# Minibinder design against a DUF2789 domain-containing protein

The target is a DUF2789 domain-containing protein from Betaproteobacteria.

Target sequence: MDTTTHHDMQALFCQLGLPDSPAEIKQFIRLHRPLPQTLNLSEAPFWNASQVAFIREQWHQDDGDWCGQIDQLNALLREHPDPSELAQAPNDSTGG

Starting binder: SYIIRRISEETTELAEKILNGEDPEKVKEEIWELLQEVYSLINEHFREYGEDMSEEERYFQENLEYFVYLLTQLWYIALYLIELRRANQ

Computed backbone of the complex, before any changes:
Amino acid sequence: MDTTTHHDMQALFCQLGLPDSPAEIKQFIRLHRPLPQTLNLSEAPFWNASQVAFIREQWHQDDGDWCGQIDQLNALLREHPDPSELAQAPNDSTGG
Amino acid sequence: SYIIRRISEETTELAEKILNGEDPEKVKEEIWELLQEVYSLINEHFREYGEDMSEEERYFQENLEYFVYLLTQLWYIALYLIELRRANQ
Repeated sequence: MDTTTHHDMQALFCQLGLPDSPAEIKQFIRLHRPLPQTLNLSEAPFWNASQVAFIREQWHQDDGDWCGQIDQLNALLREHPDPSELAQAPNDSTGG
Repeated sequence: SYIIRRISEETTELAEKILNGEDPEKVKEEIWELLQEVYSLINEHFREYGEDMSEEERYFQENLEYFVYLLTQLWYIALYLIELRRANQ
């Protein structure tokens, strides 16, 4: 069909005021997943107040411009890391 | 590095405040402030080195990412304690 969904995710990050290159979007998702199943996306600690307001207002609009992209981001943030990513995240014992 | 040590000490102090029953609204704000500092460090490091990081640079970033995880868990606990206080009033 078309590839606008990928460009739409970059547009969402731009609208949120976040770094919006493909690599930076990938890092954002890797950094923040997995969100707890019981936590609403808008309640996550990494949003500022403007981002929270945007998500709450735009996500509730079923036929709004951003609902689909917010759904996609929500789904990506709830995926568990791939095992290869876990193998690359060695941790220092003093921090843990 | 001294940056990782400082963040570790501050994270421990925040965990202790939660365990000691300090005001969870205030502790949640302190956790959020430290989270923003750690996010900023990660973003600056990623912009400097990108996906071509050496093992040493990647290890530094992965330690910071681990602190994002820990602070996020403490933040969720503080939020739960706030909700619990609200339910009891």

All structures and outcomes here come from computational prediction, not from experiment.

## Across the faces of binder helices 2 and 3

The first variant, F46M, replaces a helix 2 ring that rests against target A23, E24 and Q27. It is predicted to be deleterious, and the starting design remains the current lead. The complex cannot be modelled reliably, but a flexible methionine may cover this helical surface less well than a flat ring.

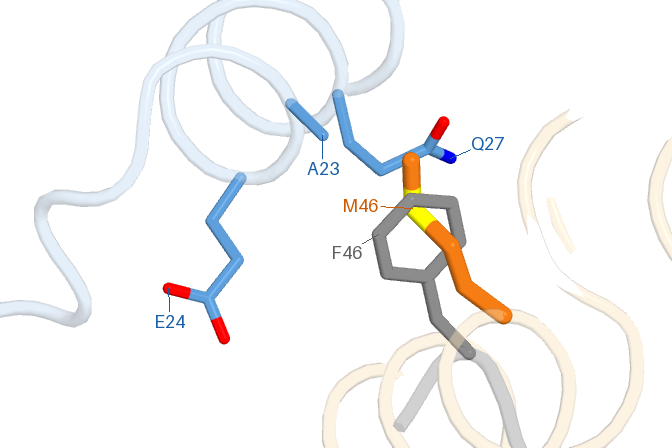
Binder F46M beside target A23, E24 and Q27, with the old side chain gray, the new one orange and target residues blue. Dashes in these pictures mark polar contacts in a single prediction; the discussion ignores those that don't recur across predictions.

Y59M and W75L come together in helix 3, where Y59 has no consistent target contact and W75 lies against target E43 and P45. Predicted binding is weaker. The binder's placement is uncertain; losing the ring beside P45 is a plausible cause, though the two substitutions are not separated.

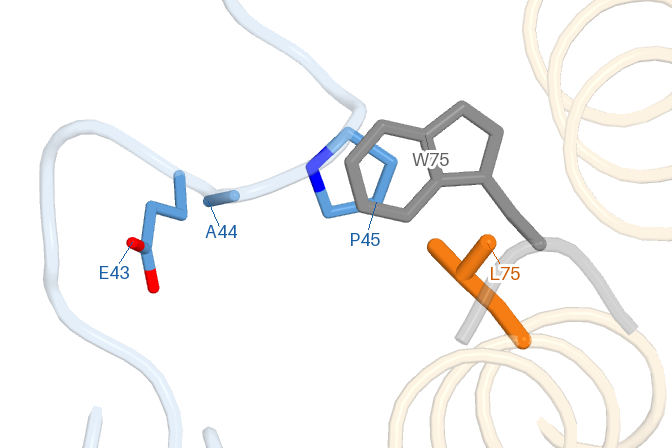
Binder W75L with target E43, A44 and P45.

R47Y changes a helix 2 arginine that just reaches target E24. The modelled interface deteriorates. No dependable arrangement emerges, although removing a positive charge near a glutamate could contribute.

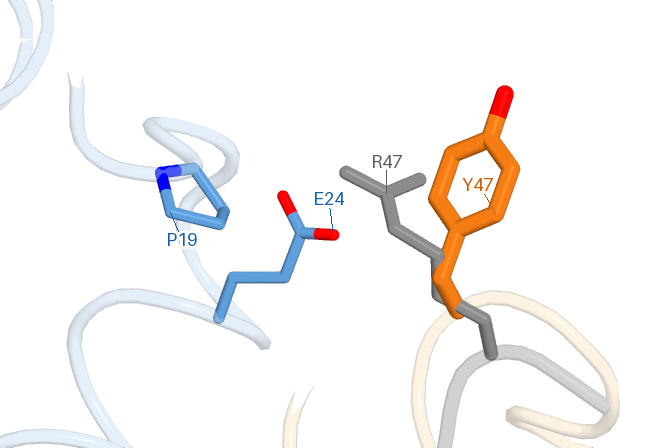
Binder R47Y with target P19 and E24.

The next variant combines Y39F, E51N and Y66K. Binder Y39, in helix 2, contacts target H32 and F46; loop residue E51 grazes target A23 and K26; and Y66, in helix 3, has no regular partner. The set is predicted to be neutral and is not kept. Its docking is too uncertain to interpret.

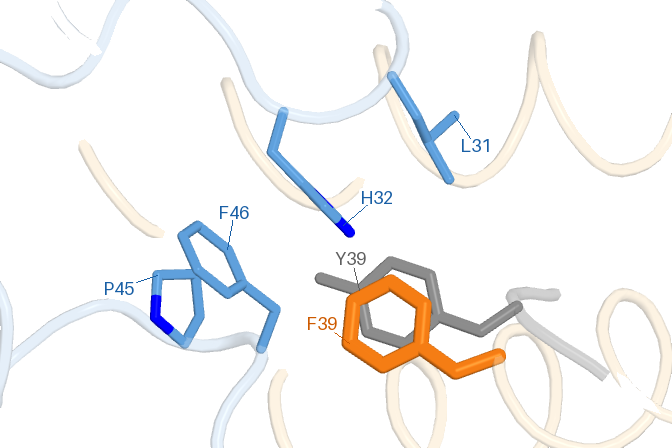
Binder Y39F with target L31, H32, P45 and F46.

## The target loops around P36 and P45

W75Y replaces the tryptophan lying against target E43 and P45. The modelled interface improves, and this variant becomes the current lead. Tyrosine keeps the P45 contact but not the E43 one, while the binder shifts and its Y66 meets target A89. Aromatic rings pair well with proline, and the smaller ring may preserve that pairing while letting the binder settle differently.

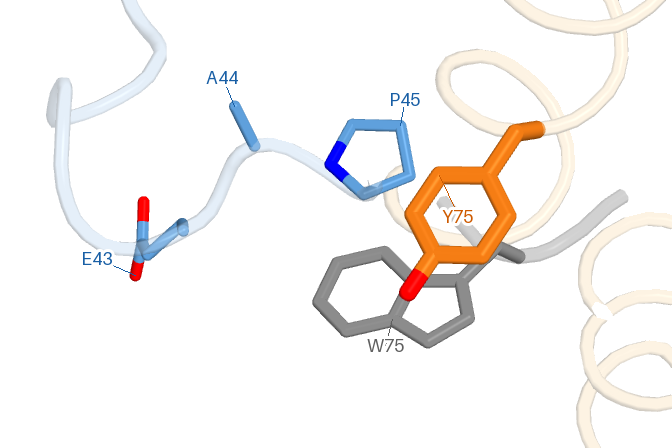
Binder W75Y with target E43, A44 and P45.

W32Q alters a helix 2 residue that leans on target P45 and hydrogen-bonds to its backbone. Predicted binding is stronger, so the substitution is carried forward. Glutamine retains the hydrogen bond with less bulk, suggesting that the donor matters more than the ring. Elsewhere, binder N43 reaches target P19, binder Q61 hydrogen-bonds to target Q27, and binder N63 meets target P90, while binder V68 loses target L31.

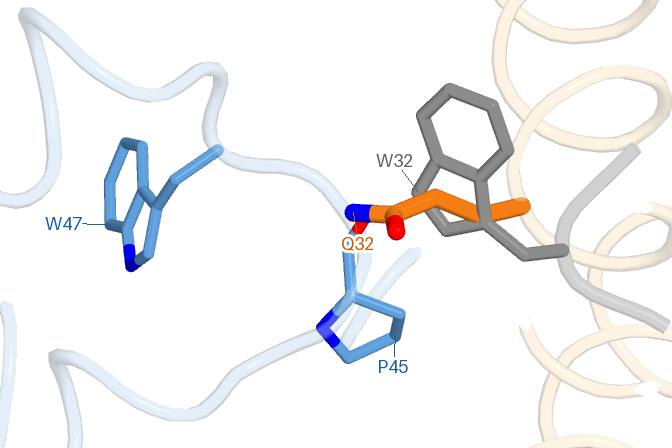
Binder W32Q with target P45 and W47.

Y76W enlarges the helix 3 ring that sits against target P36 and L39. This substitution is predicted to be deleterious and is dropped. Tryptophan keeps those neighbors and also reaches target P45, so lost contacts do not explain the result. The larger ring may simply fit less comfortably.

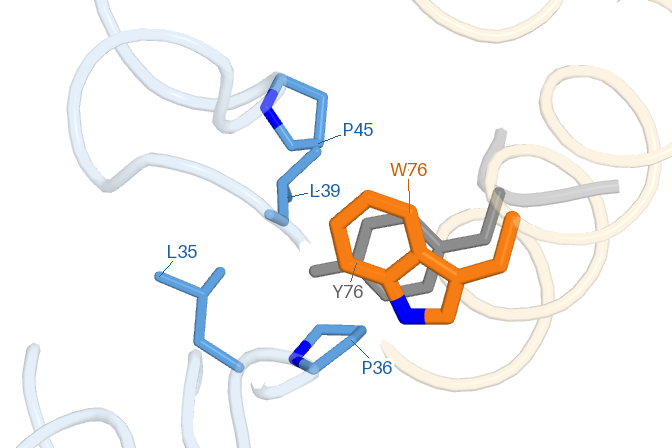
Binder Y76W with target L35, P36, L39 and P45.

## The target helix from A23 to H32

I4V and Y39A are made together. Binder I4, in helix 1, has no lasting target contact, whereas Y39 now lies against target F28, L31 and H32. The pair is predicted to be beneficial, and both enter the current lead. Neither new residue consistently touches the target, but binder L35 gains target F46 and binder V68 regains target L31. Removing the tyrosine may let its neighbors approach more closely, although I4V could also contribute.

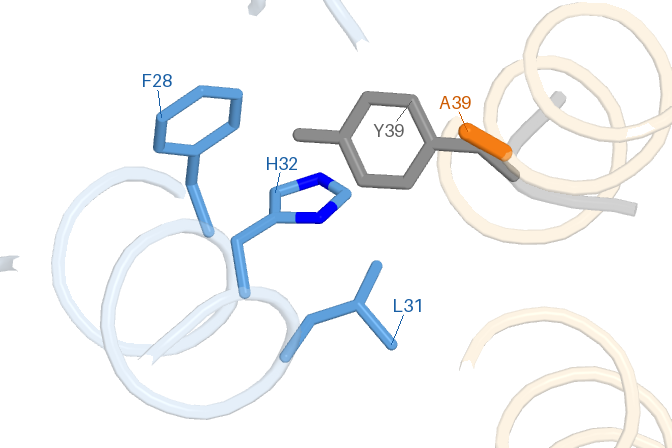
Binder Y39A with target F28, L31 and H32.

The following variant carries I42V, N43M and N63S. In helix 2, I42 touches target L31 and N43 touches target P19; in helix 3, N63 only brushes target P90. The modelled interface improves, and all three are retained. V42 and S63 preserve the old contacts, while M43 extends across target P19, E24, Q27 and F28. Binder E65 also takes over from Q61 in hydrogen-bonding to target Q27. Methionine's long nonpolar chain is a likely contributor, but its effect is not isolated.

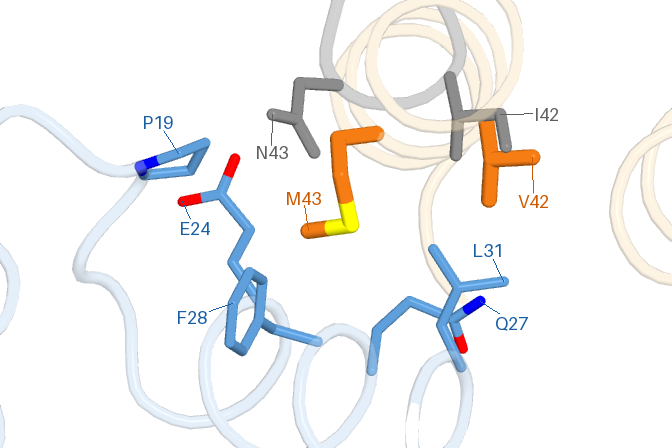
Binder N43M and I42V with target P19, E24, Q27, F28 and L31.

## The target's C-terminal tail

E62Q removes the charge from a helix 3 residue that skims target Q88. Predicted binding is essentially unchanged, and the current lead stands. Glutamine finds no steady partner, suggesting that the original contact matters little.

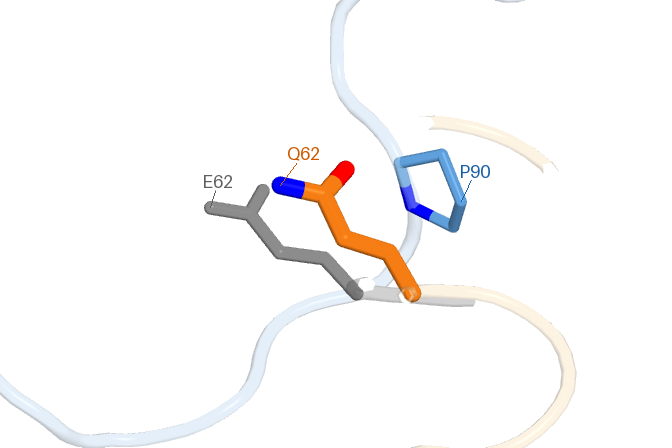
Binder E62Q near target P90.

Y59Q replaces a helix 3 ring now in marginal contact with target P90 and N91. It is predicted to be neutral and is not adopted. The glutamine does not engage the tail, so this ring appears dispensable.

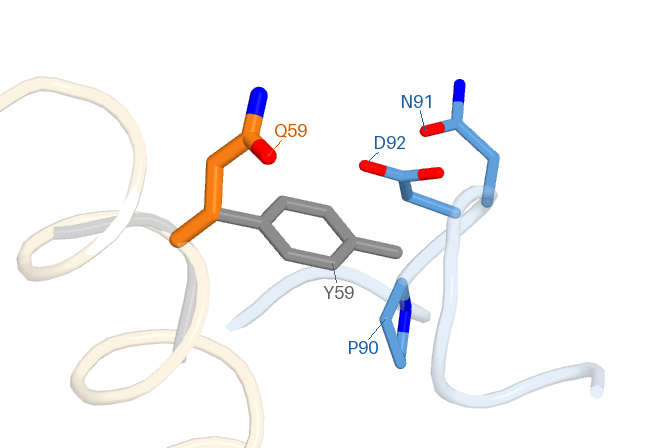
Binder Y59Q near target P90, N91 and D92.

## Along binder helix 2

M43P, F46A and E62R form one variant. Binder M43 covers target P19, E24, Q27 and F28, binder F46 covers target A23, E24 and Q27, and binder E62 lightly touches target Q88. Predicted binding is much weaker, and the set is discarded. P43 makes only a backbone hydrogen bond to target Q27, A46 scarcely reaches target A23 and E24, and R62 has no stable contact. Binder E65 loses its hydrogen bond to target Q27, and binder Y66 leaves target A89. Lost nonpolar surface and proline's tendency to disrupt helices could both be responsible.

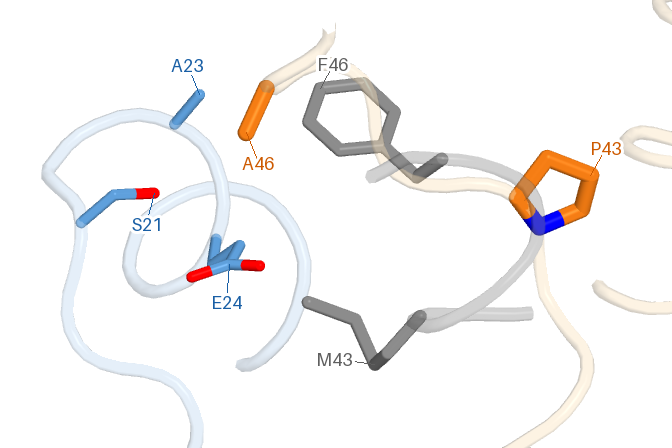
Binder M43P and F46A with target S21, A23 and E24, with the old binder superimposed on the new pose.

Q36L, V42E and R47Q all fall in helix 2. Q36 hydrogen-bonds to the backbone of target P45 and W47, V42 touches target L31, and R47 now forms a salt bridge with target E24. The modelled interface holds roughly level, and the current lead is unchanged. L36 rests against target F46, E42 keeps target L31 and hydrogen-bonds to target Q27, and Q47 contacts target E24 without the salt bridge. Binder M43 trades target E24, Q27 and F28 for L18. Gains and losses may cancel.

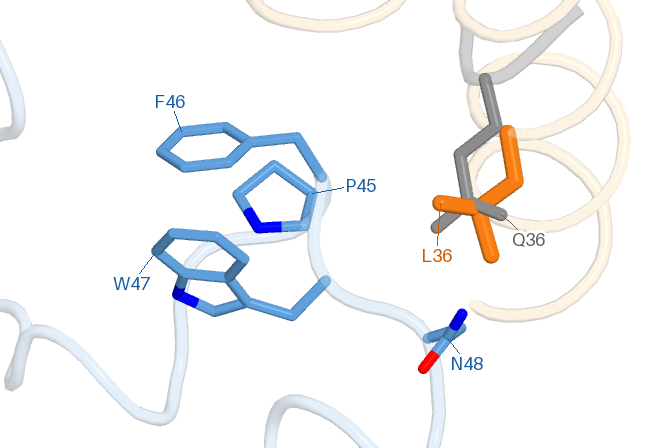
Binder Q36L with target P45, F46, W47 and N48.

## Binder helix 3 and the surroundings of target L31

V68I lengthens the helix 3 side chain that meets target L31. It is predicted to be strongly deleterious and is not kept. Isoleucine still touches L31, so the contacts offer no explanation. One inference is that the site leaves little room for an extra carbon.

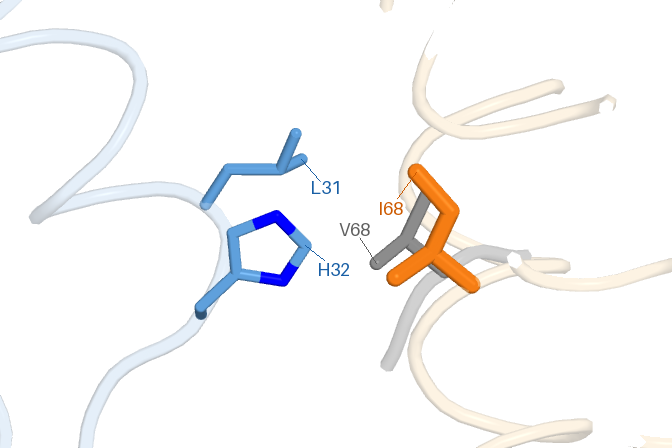
Binder V68I with target L31 and H32.

S63F and V68D change binder residues that graze target P90 and rest against target L31, respectively. The modelled interface deteriorates, so neither is adopted. F63 has no consistent contact, and D68 instead lies against target H32 and hydrogen-bonds to it. The binder shifts: its F46 gains target P19 and its Y69 gains target L31, but its Q32 loses the P45 backbone bond, V42 leaves L31 and M43 leaves E24. Binder E51 also comes close to the like-charged target E24. Aspartate probably suits a leucine neighbor poorly, though S63F may share responsibility.

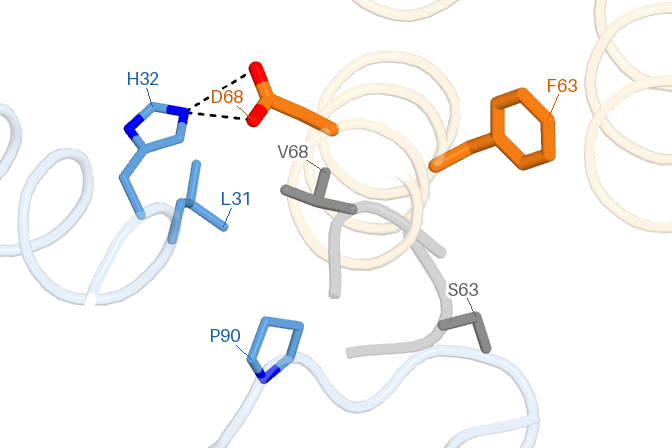
Binder V68D and S63F with target L31, H32 and P90.

L35M changes a helix 2 leucine nestled against target P45 and F46. Predicted binding stays about the same, and leucine is retained. Methionine makes the same contacts, suggesting that either nonpolar chain serves.

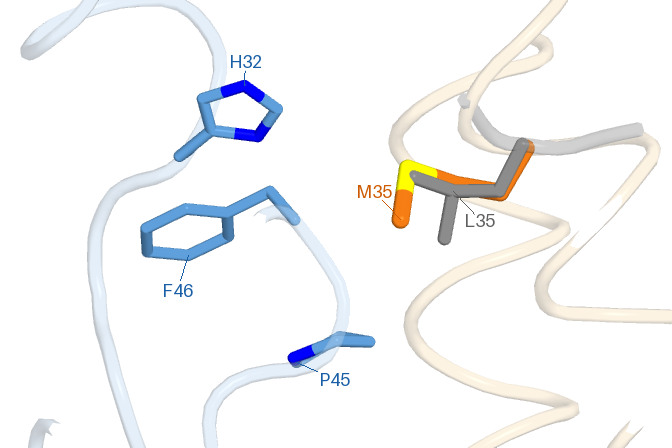
Binder L35M with target H32, P45 and F46.

I3T, Q61M and E62D are combined next. Binder I3, in helix 1, has no regular target contact, while helix 3 residues Q61 and E62 only brush target Q27 and Q88, respectively. The combination is predicted to be neutral and is set aside. M61 still grazes Q27, and T3 and D62 have no steady partners, consistent with peripheral roles.

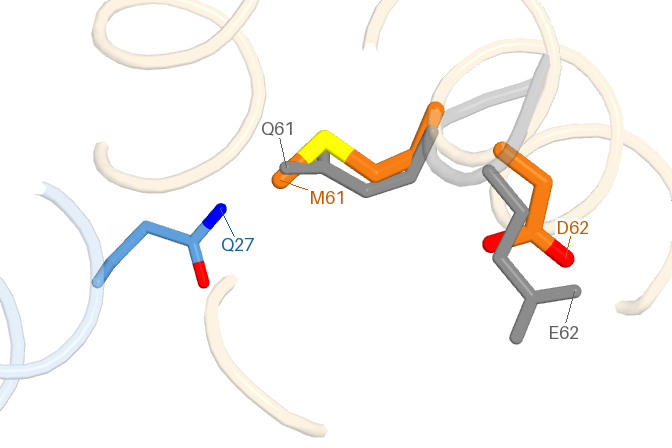
Binder Q61M and E62D near target Q27.

F60Y adds a hydroxyl to a helix 3 ring with no persistent target contact. The modelled interface is about as good as before, and the current lead stays. Tyrosine does not engage the target either, and the accompanying loss of binder Y66's contact with target A89 appears to cost little.

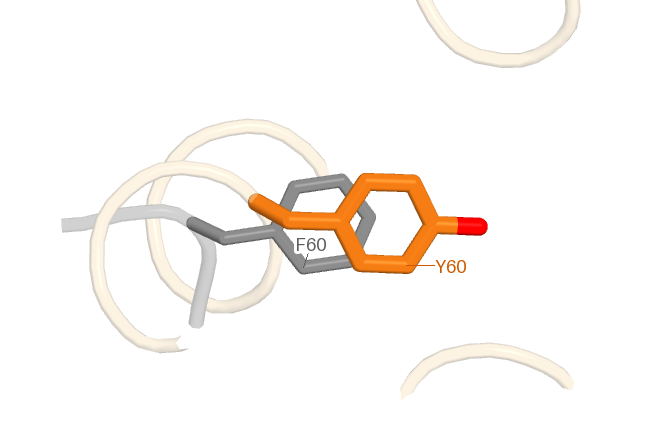
Binder F60Y, with no target residue close enough to be drawn.

## The complete interface

The best design overall carries I4V, W32Q, Y39A, I42V, N43M, N63S and W75Y. Its predicted binding is far stronger than that of the starting design, and its interface is modelled with confidence.

Final binder: SYIVRRISEETTELAEKILNGEDPEKVKEEIQELLQEVASLVMEHFREYGEDMSEEERYFQESLEYFVYLLTQLYYIALYLIELRRANQ

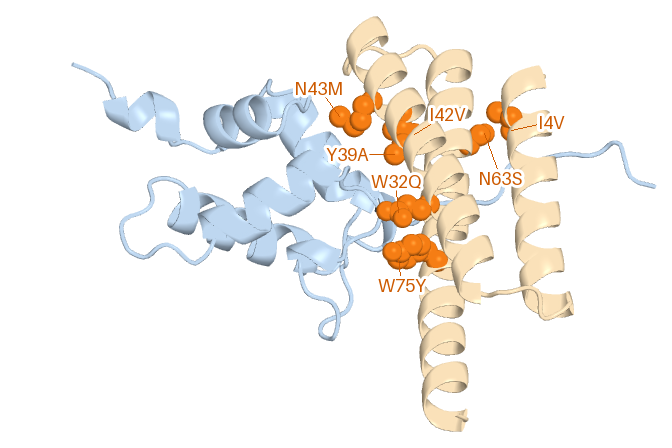
The final complex, with the target pale blue, the binder pale orange and side chains that differ from the start as orange spheres.

Against the target's A23–H32 helix, the predictions favor nonpolar coverage from binder M43 and an aromatic ring at binder position 46. Binder V42 and V68 meet target L31, with valine clearly preferred over isoleucine at 68. Binder R47 and E65 form salt bridges with target E24 and R30, respectively, although glutamine at 47 is tolerated in one combination. The favored design has a small residue at binder position 39.

At the target's P45 loop, the models favor glutamine at binder position 32 as a backbone hydrogen-bond donor, accompanied by Q36, with leucine or methionine at 35. Tyrosine is preferred to tryptophan both at binder position 75, against target P45, and at 76, against target P36 and L39. Binder Y66 and F67 contact the target's tail, while binder positions 59–62 tolerate the substitutions made in the improved lead, apart from an unresolved role for E62R.

The predictions argue against extra bulk at binder positions 68 and 76, loss of the ring at 46, and tyrosine at 47. Proline at 43, aspartate at 68 and leucine at 75 also warrant caution, though each appears only alongside other substitutions.